User: How can a small protein grip a site where charged and amide side chains are interspersed with greasy ones, and where a strand's backbone offers hydrogen bonds that water could also satisfy? That is the problem posed by this PUA domain-containing protein from Nitrososphaerota.

The target sequence, possibly one domain of the protein: MNYLYGEDIDKLFDKREIRYELSNNTNRLRFIYVDDKLFATIRANGTYALTIHGANILIDYPDYMRNCVMIKNDIEQFIRVGGSVFNKHIIDAGKNVLPDSEAIIVNENKKVIGVGKALTSNDIMKKSNKGAAIKVRHI

The starting minibinder: QQRRRNAPDRLVIRVRIEDGRVTVLSVEVRGPPSDAYAELAERPDFASFAEFERALDEFQRELERRRRQ

Predicted complex (target, then binder):
């Protein structure tokens, strides 16, 4: 199952080369590379994990802000070296940010600083001052 | 266990997207060549990414059919 965002996929990858690698035994999609850099991996359950490279491509299209979490600039460097994002750090969260979803973490200038798994909903992220919000992954 | 070395990906498809059109650059198979791959490789252009995705899905289904025969 291929999960790529929206009907803007051809614009997203315009003027780029894509390499699809499929599993040896199941013919299921496992890896997507864009311009010879890993864009995403596809887990056995059909979910995907973005790389920083992949997130940087996706945020060029405004619809992907629905999958983004914006954090305060003053904690940016903490996150870049592997820190977790807590609810209190979050300025805004897109409507597609839900528990277990893949979230793109941006600073106040909408620059990607990380990717990871959302631990709670966008509503809680915007309303709560307590608790962890995203388990950050850097690829 | 070595995930990639013990069960390498069988099919590698490279494409280029330009002005909404998809050009298939190569189709590489680990193992004997198969006529099933020839159709994808011989259709070098698709008018849209959606058209390419449908062709890829159809191709994957055909591979599955041939394994069951």

Reply: The binder has to replace the water it displaces with suitable partners. Its first strand pairs with the target's backbone from Lys15 to Leu22, while its second helix reaches the target's Tyr20 and the loop around Asn27. All structures and binding outcomes here are computed estimates, and none has been measured.

User: Does changing the binder's arginine 5 to leucine tend to improve or spoil binding?

Reply: It is predicted to do neither. Position 5 lies in a loop where neither side chain keeps hold of the target, so trading charge for grease has little to act on. The starting design stays.

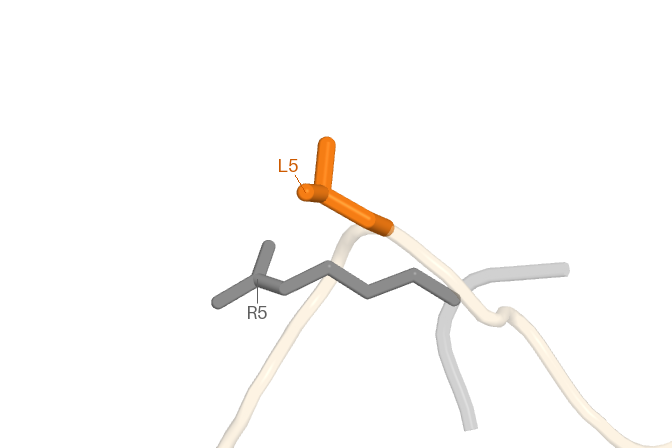
Arginine 5 to leucine, with the old binder laid onto the new pose, old side chains gray, new ones orange and target residues blue, though none is near enough to draw here. In every panel, a dashed line is a polar contact in that particular model; the description keeps to bonds found in a majority of the models.

User: After arginine 3 to alanine and isoleucine 17 to valine, does the binder attach better than before?

Reply: Yes, it is predicted to attach better. Loop position 3 has no lasting contact either way. On the first strand, Ile17 rests against the target's Asp10, Phe13, Asp14 and Ile18. Val17 concentrates on Phe13 and keeps the backbone hydrogen bonds to the target's Lys15 and Arg16, while the binder's Phe49 gains contact with Ile18. The smaller side chain may make room for that, though the replacements are not tested separately. Both carry forward.

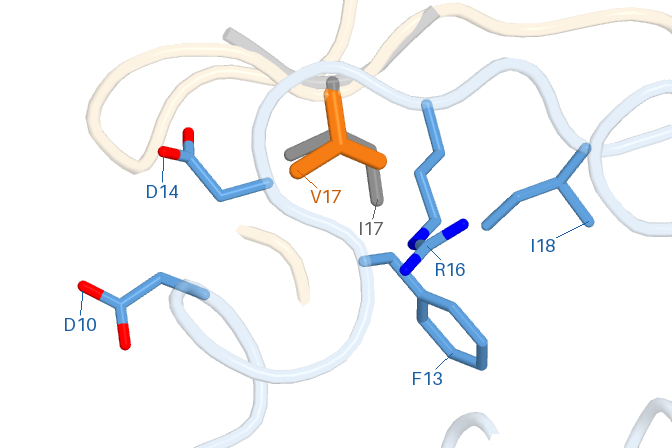
Isoleucine 17 to valine, with target Asp10, Phe13, Asp14, Arg16 and Ile18.

User: After proline 8 to glutamine, does the binder bind more or less avidly?

Reply: Apparently neither; modelled binding looks unchanged. In the loop before the first strand, Pro8 grazes the target's Asn24 and Gln8 grazes Asn25. The binder's Asp9 loses a backbone hydrogen bond to Asn24, at no evident cost. Proline stays.

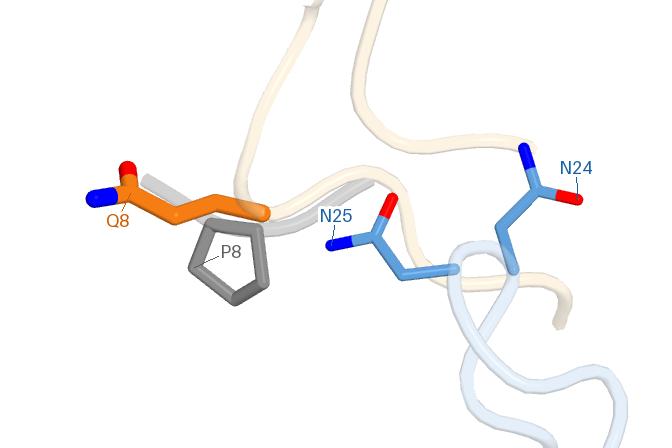
Proline 8 to glutamine, with target Asn24 and Asn25.

User: What's the binding outcome of leucine 11 to valine?

Reply: A predicted improvement. This first-strand residue keeps its backbone hydrogen bond to the target's Leu22, but its side chain shifts from lying against Leu22 to lying against Asn24. A shorter side chain may fit this end of the paired strands more comfortably. The gain belongs to this replacement alone, and the mutant becomes the best design so far.

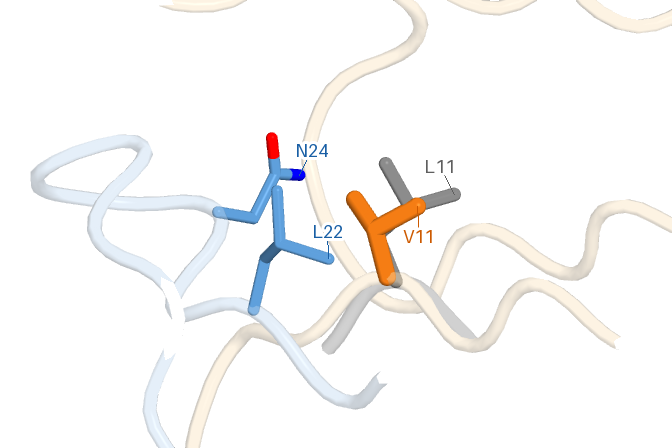
Leucine 11 to valine, with target Leu22 and Asn24.

User: Does tyrosine 37 to phenylalanine leave binding better or worse than in the best design so far?

Reply: Neither; predicted binding is about equal. Tyr37, in the first helix, only brushes the target's Leu22, Asn24 and Asn27, and without its hydroxyl even that fades. Elsewhere, the binder's Asp9 lets go of target Asn24, while its Glu64 forms a salt bridge with target Arg28. Such shifts may offset each other. Tyrosine stays.

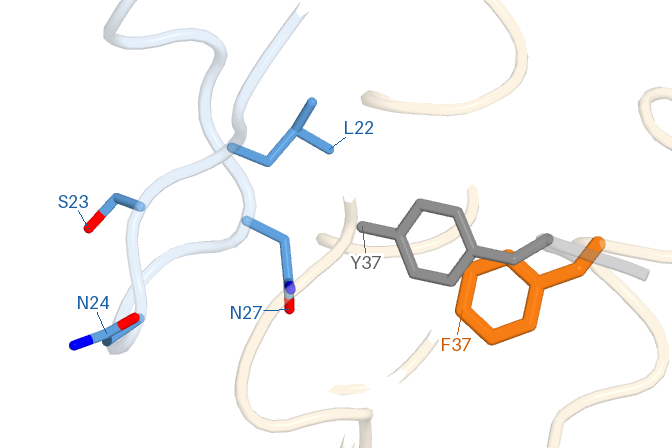
Tyrosine 37 to phenylalanine, with target Leu22, Ser23, Asn24 and Asn27.

User: Does the mutant with arginine 10 to leucine and glutamate 18 to arginine bind more tightly?

Reply: No, computed binding is essentially unchanged. Both positions are on the first strand. Leu10 settles against the target's Glu21, which Arg10 only skims, and position 18 stays at the fringe of the target's Asp14 and Lys15 whichever charge it bears. A new salt bridge from the binder's Arg16 to target Glu17 brings no net gain. Neither replacement is kept.

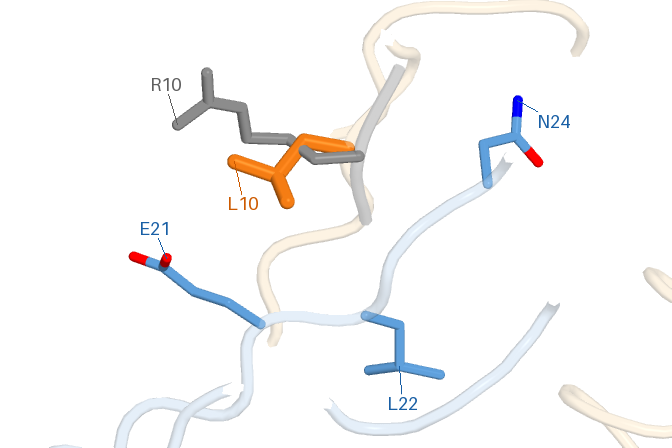
Arginine 10 to leucine, with target Glu21, Leu22 and Asn24.

User: Do tyrosine 37 to leucine and phenylalanine 49 to tryptophan tend to improve or spoil binding?

Reply: They tend to spoil it in the predictions. Leu37 loses tyrosine's faint contacts. From the second helix, Phe49 covers the target's Met1, Ile9, Asp10, Phe13 and Ile18; Trp49 gives up Met1 and Asp10 and reaches Tyr20. The larger ring may crowd this mostly hydrophobic patch, or Leu37 may support the binder's fold less well. Both are dropped.

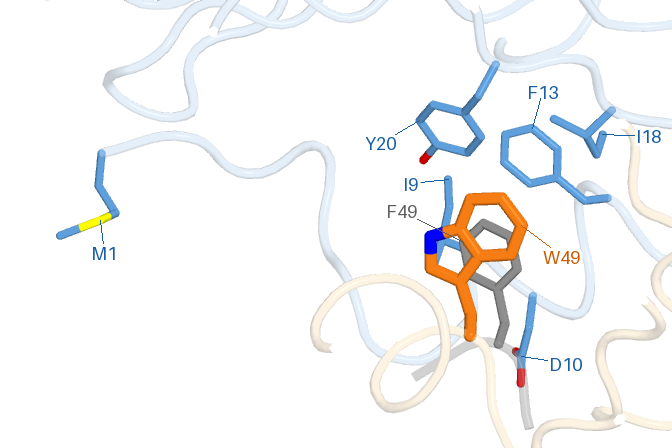
Phenylalanine 49 to tryptophan, with target Met1, Ile9, Asp10, Phe13, Ile18 and Tyr20.

User: After valine 17 to isoleucine and leucine 63 to serine, does the binder attach better?

Reply: No, it is expected to attach about as before. Ile17 regains the target's Ile18, while the binder's Phe49 loses Asp10, Phe13 and Ile18, suggesting that these two side chains compete for space. In the second helix, Ser63 hydrogen-bonds to the target's Asn27, which leucine simply leans on. One replacement could mask the other, so valine's advantage at 17 remains uncertain. Neither is kept.

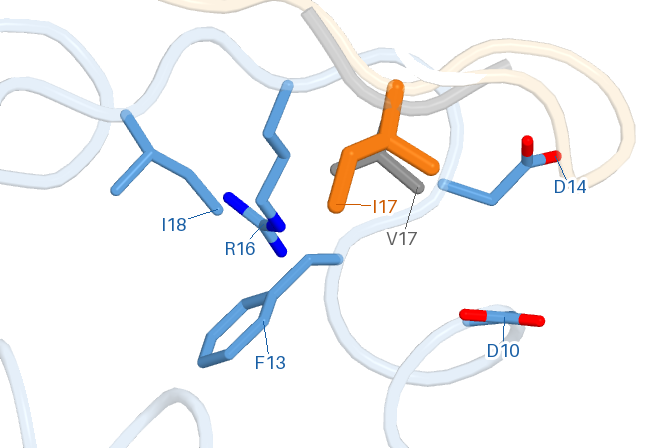
Valine 17 to isoleucine, with target Asp10, Phe13, Asp14, Arg16 and Ile18.

User: With isoleucine 13 to valine and valine 15 to isoleucine, is binding more or less avid?

Reply: Apparently neither, as modelled. These first-strand residues keep their backbone hydrogen bonds, position 13 to the target's Tyr20 and position 15 to its Ile18, and Ile15 also reaches the Tyr20 side chain. Both remain hydrophobic and beta-branched, which suits a strand, so moving a methyl group between them probably disturbs little. The best design so far stands.

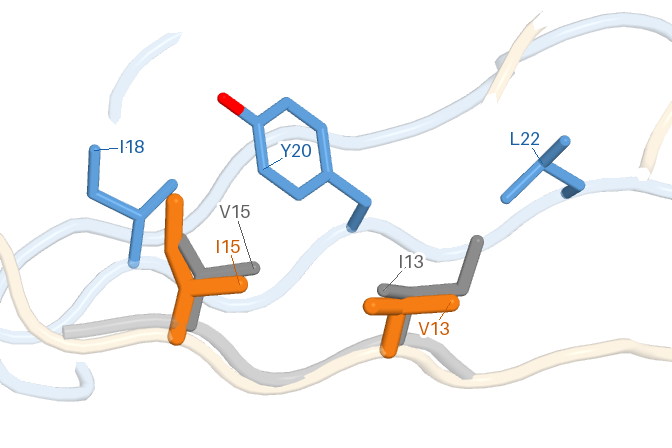
Valine 15 to isoleucine and isoleucine 13 to valine, with target Ile18, Tyr20 and Leu22.

User: What's the outcome of valine 29 to serine with leucine 56 to isoleucine?

Reply: A predicted reduction in binding. Leu56, in the second helix, sits against the target's Tyr20, whereas Ile56 loses that ring and merely grazes Tyr3. On the second strand, Ser29 gives up valine's slight touch on target Asn24. Losing the cover on Tyr20 is a plausible cause, but serine could also loosen the binder's sheet. Both are discarded.

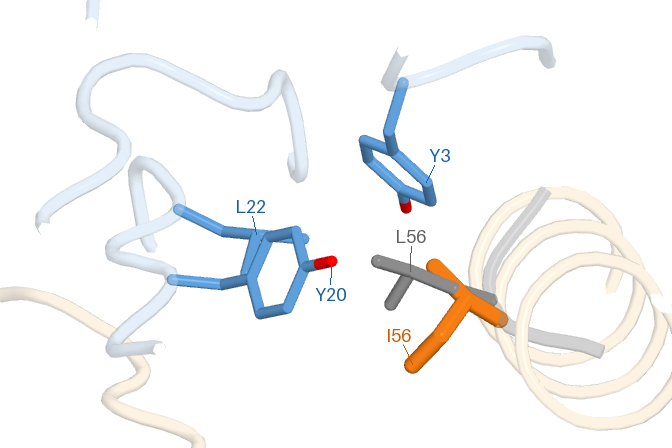
Leucine 56 to isoleucine, with target Tyr3, Tyr20 and Leu22.

User: Do valine 17 to tyrosine and arginine 67 to leucine leave binding better or worse?

Reply: Far worse, by prediction. Tyr17 keeps its backbone bonds, meets the target's Phe13 and Ile18 and hydrogen-bonds to Tyr20, but the binder's Phe49 loses Ile18. In the second helix, Leu67 cannot make arginine's hydrogen bond to the backbone of target Thr26, and the binder's Asp9 releases target Asn24. Crowding at one end and lost polar anchors at the other may both contribute. Neither replacement survives.

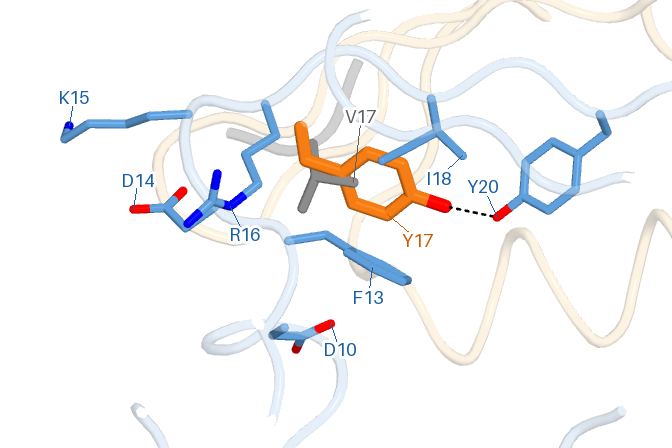
Valine 17 to tyrosine, with target Asp10, Phe13, Asp14, Lys15, Arg16, Ile18 and Tyr20.

User: Does the mutant with leucine 63 to phenylalanine and arginine 67 to lysine bind more tightly than the best design so far?

Reply: No, predicted binding is essentially unchanged. Phe63 leans on the target's Asn27 as leucine does. Lys67 still donates a hydrogen bond to the target's loop backbone, at Asn25 instead of Thr26, so a long, positive donor may be enough there. The binder's Leu56 slips off target Tyr20 without a net penalty, so that contact alone may not explain the Ile56 mutant. Nothing carries forward.

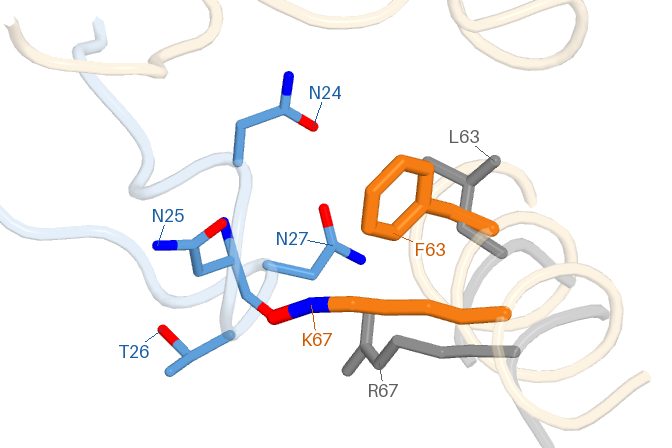
Arginine 67 to lysine and leucine 63 to phenylalanine, with the old binder laid onto the new pose, beside target Asn24, Asn25, Thr26 and Asn27.

User: Do arginine 14 to leucine and leucine 56 to glutamine tend to help or spoil binding?

Reply: They are predicted to spoil it badly. On the first strand, Arg14 lies against the target's Arg19 despite their like charges. Leu14 removes that repulsion but hardly reaches the target's Glu17, Ile18 or Arg19. Gln56 still touches target Tyr20. The contacts do not fully explain so large a loss, though the pair puts grease beside charges and a polar group in a greasy spot. Both are dropped.

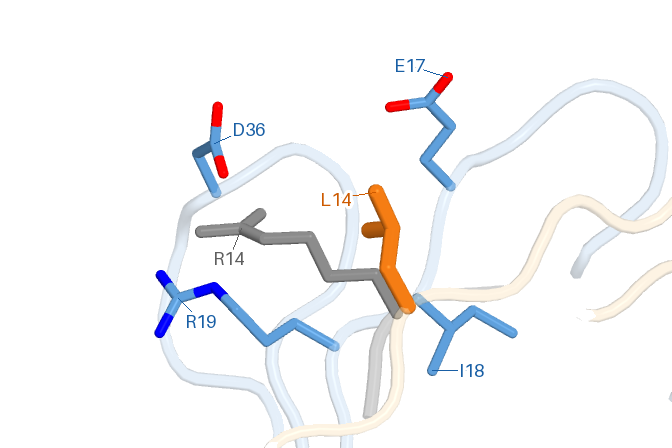
Arginine 14 to leucine, with target Glu17, Ile18, Arg19 and Asp36.

User: After isoleucine 13 to phenylalanine and valine 15 to threonine, does the binder attach better?

Reply: No, it attaches far less well in the model. The strand pairing persists, and Phe13 adds contact with the target's Tyr20 and Leu22. Thr15 hydrogen-bonds to the backbone of target Ile18 and touches Tyr20, but both it and the binder's Phe49 lose the Ile18 side chain. A bulky ring and a hydroxyl may upset the hydrophobic fit despite the added contacts. Neither is kept.

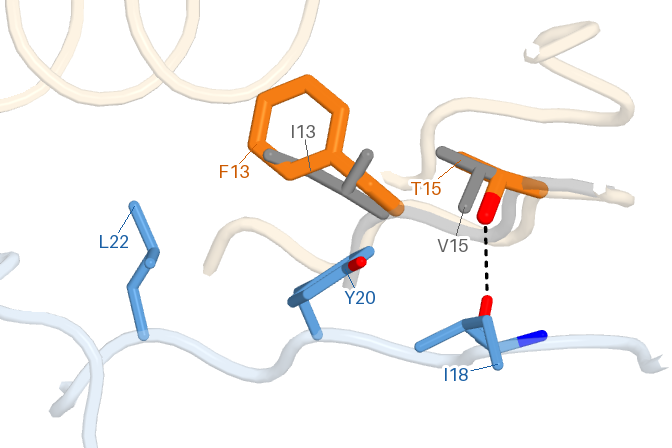
Valine 15 to threonine and isoleucine 13 to phenylalanine, with target Ile18, Tyr20 and Leu22.

User: After valine 11 to asparagine and glutamate 18 to leucine, does it bind more or less avidly?

Reply: Neither, the predictions suggest. Asn11 keeps the backbone bond to the target's Leu22, touches its side chain and hydrogen-bonds to Asn27, perhaps making up for the binder's Asp9 leaving target Asn24. Position 11 thus seems to accept a small polar residue too. Leu18 remains marginal to the target's Asp14 and Lys15. The best design so far is retained.

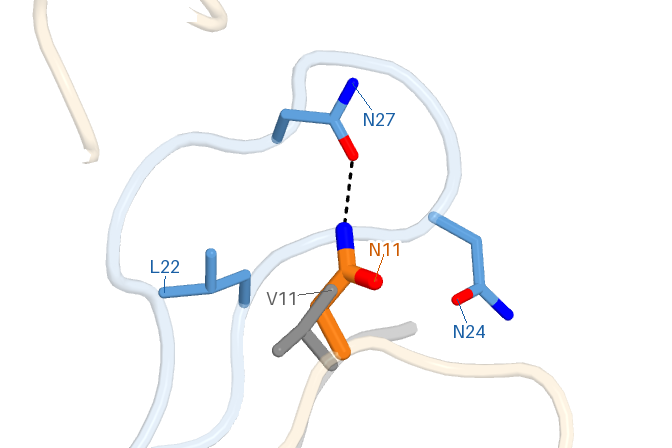
Valine 11 to asparagine, with target Leu22, Asn24 and Asn27.

User: What's the outcome of valine 15 to isoleucine with glycine 31 to asparagine?

Reply: A reduction in computed binding. Ile15 again keeps the target's Ile18 and adds Tyr20, while Asn31, in a loop, loses glycine's glancing contact with target Asn24. Since Ile15 is tolerated alongside Val13, suspicion falls on losing a flexible glycine, although Ile15 might instead need that smaller neighbour. Both are set aside.

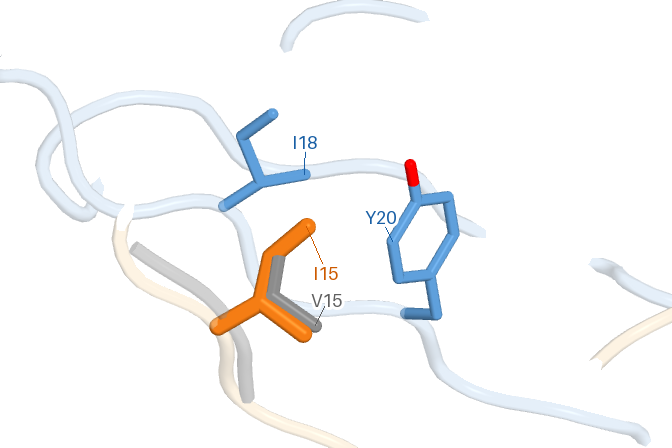
Valine 15 to isoleucine, with target Ile18 and Tyr20.

User: Do valine 15 to tyrosine and alanine 50 to tyrosine leave binding better or worse?

Reply: Far worse, as predicted, and the complex cannot be modelled reliably enough to describe new contacts. Beforehand, Val15 bonds to the backbone of the target's Ile18 and nestles against its side chain, while Ala50, in the second helix, just skims target Asn2. Either large ring could obstruct the fit. Neither carries forward.

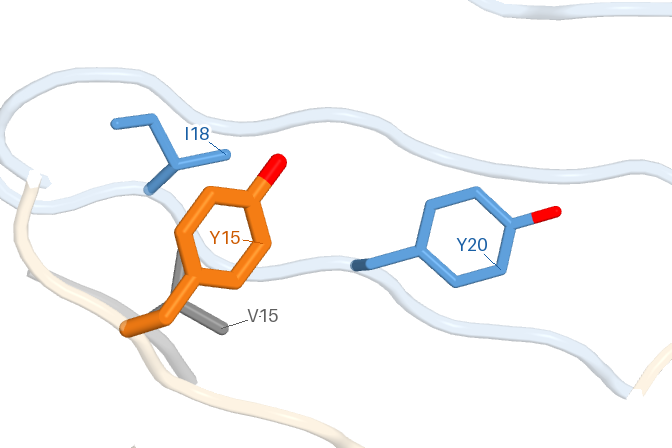
Valine 15 to tyrosine, with target Ile18 and Tyr20.

User: Does the mutant with arginine 14 to histidine and phenylalanine 49 to leucine bind more tightly?

Reply: Yes, it is predicted to bind more tightly. His14, probably mostly neutral, removes the like-charge pairing and both touches and hydrogen-bonds to the target's Glu17 and Arg19. Leu49 narrows phenylalanine's broad footprint to the target's Phe13 and Ile18. Salt bridges also form from binder Arg10 to target Glu21 and from binder Arg16 to target Glu17. Better polar matching and less bulk may both help, but their shares cannot be separated. Both are kept.

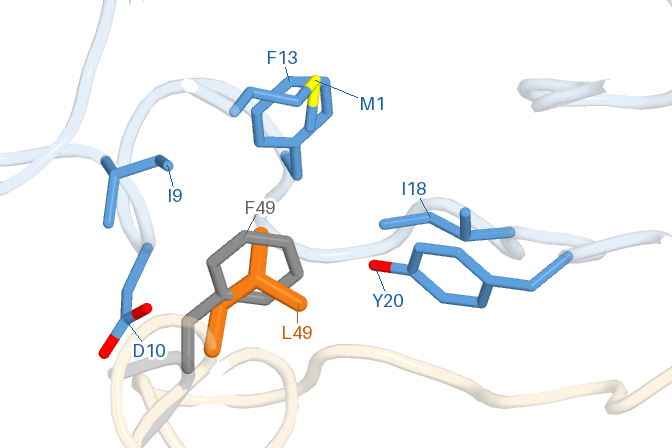
Phenylalanine 49 to leucine, with target Met1, Ile9, Asp10, Phe13, Ile18 and Tyr20.

User: Which design is best overall, and what does this target want?

Reply: That last mutant, which carries Ala3, Val11, His14, Val17 and Leu49. It is predicted to bind far better than the start, with a confidently modelled interface.

Its sequence: QQARRNAPDRVVIHVRVEDGRVTVLSVEVRGPPSDAYAELAERPDFASLAEFERALDEFQRELERRRRQ

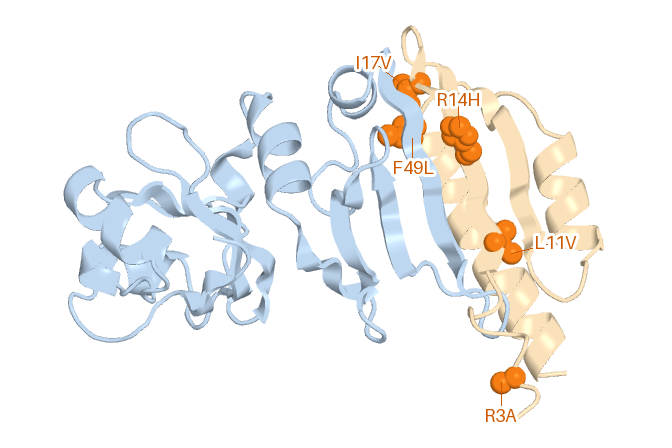
The final complex, with the target pale blue, the binder pale orange and side chains that differ from the start as orange spheres.

The predictions favor a strand that pairs through binder positions 11, 13, 15 and 17 with the target's backbone from Lys15 to Leu22, using compact side chains: valine at 11, and valine or isoleucine at the others. Between them, they favor histidine at 14, bonding with the target's Glu17 and Arg19. Arginines at 10 and 16 can bridge to target Glu21 and Glu17, but those bridges also appear in poorer mutants and do not suffice.

From the second helix, they favor leucine at 49 against the target's Phe13 and Ile18, Phe52 and Leu56 over its Tyr20, and arginine or lysine at 67 reaching its loop backbone. Binder positions 5, 8, 18 and 63 look tolerant.

The changes to avoid, with the caution that each comes from a paired mutant, are aromatic rings at binder positions 13, 15 and 17, tryptophan at 49, a polar residue at 15, leucine at 14 or 67, and giving up Leu56 or Gly31.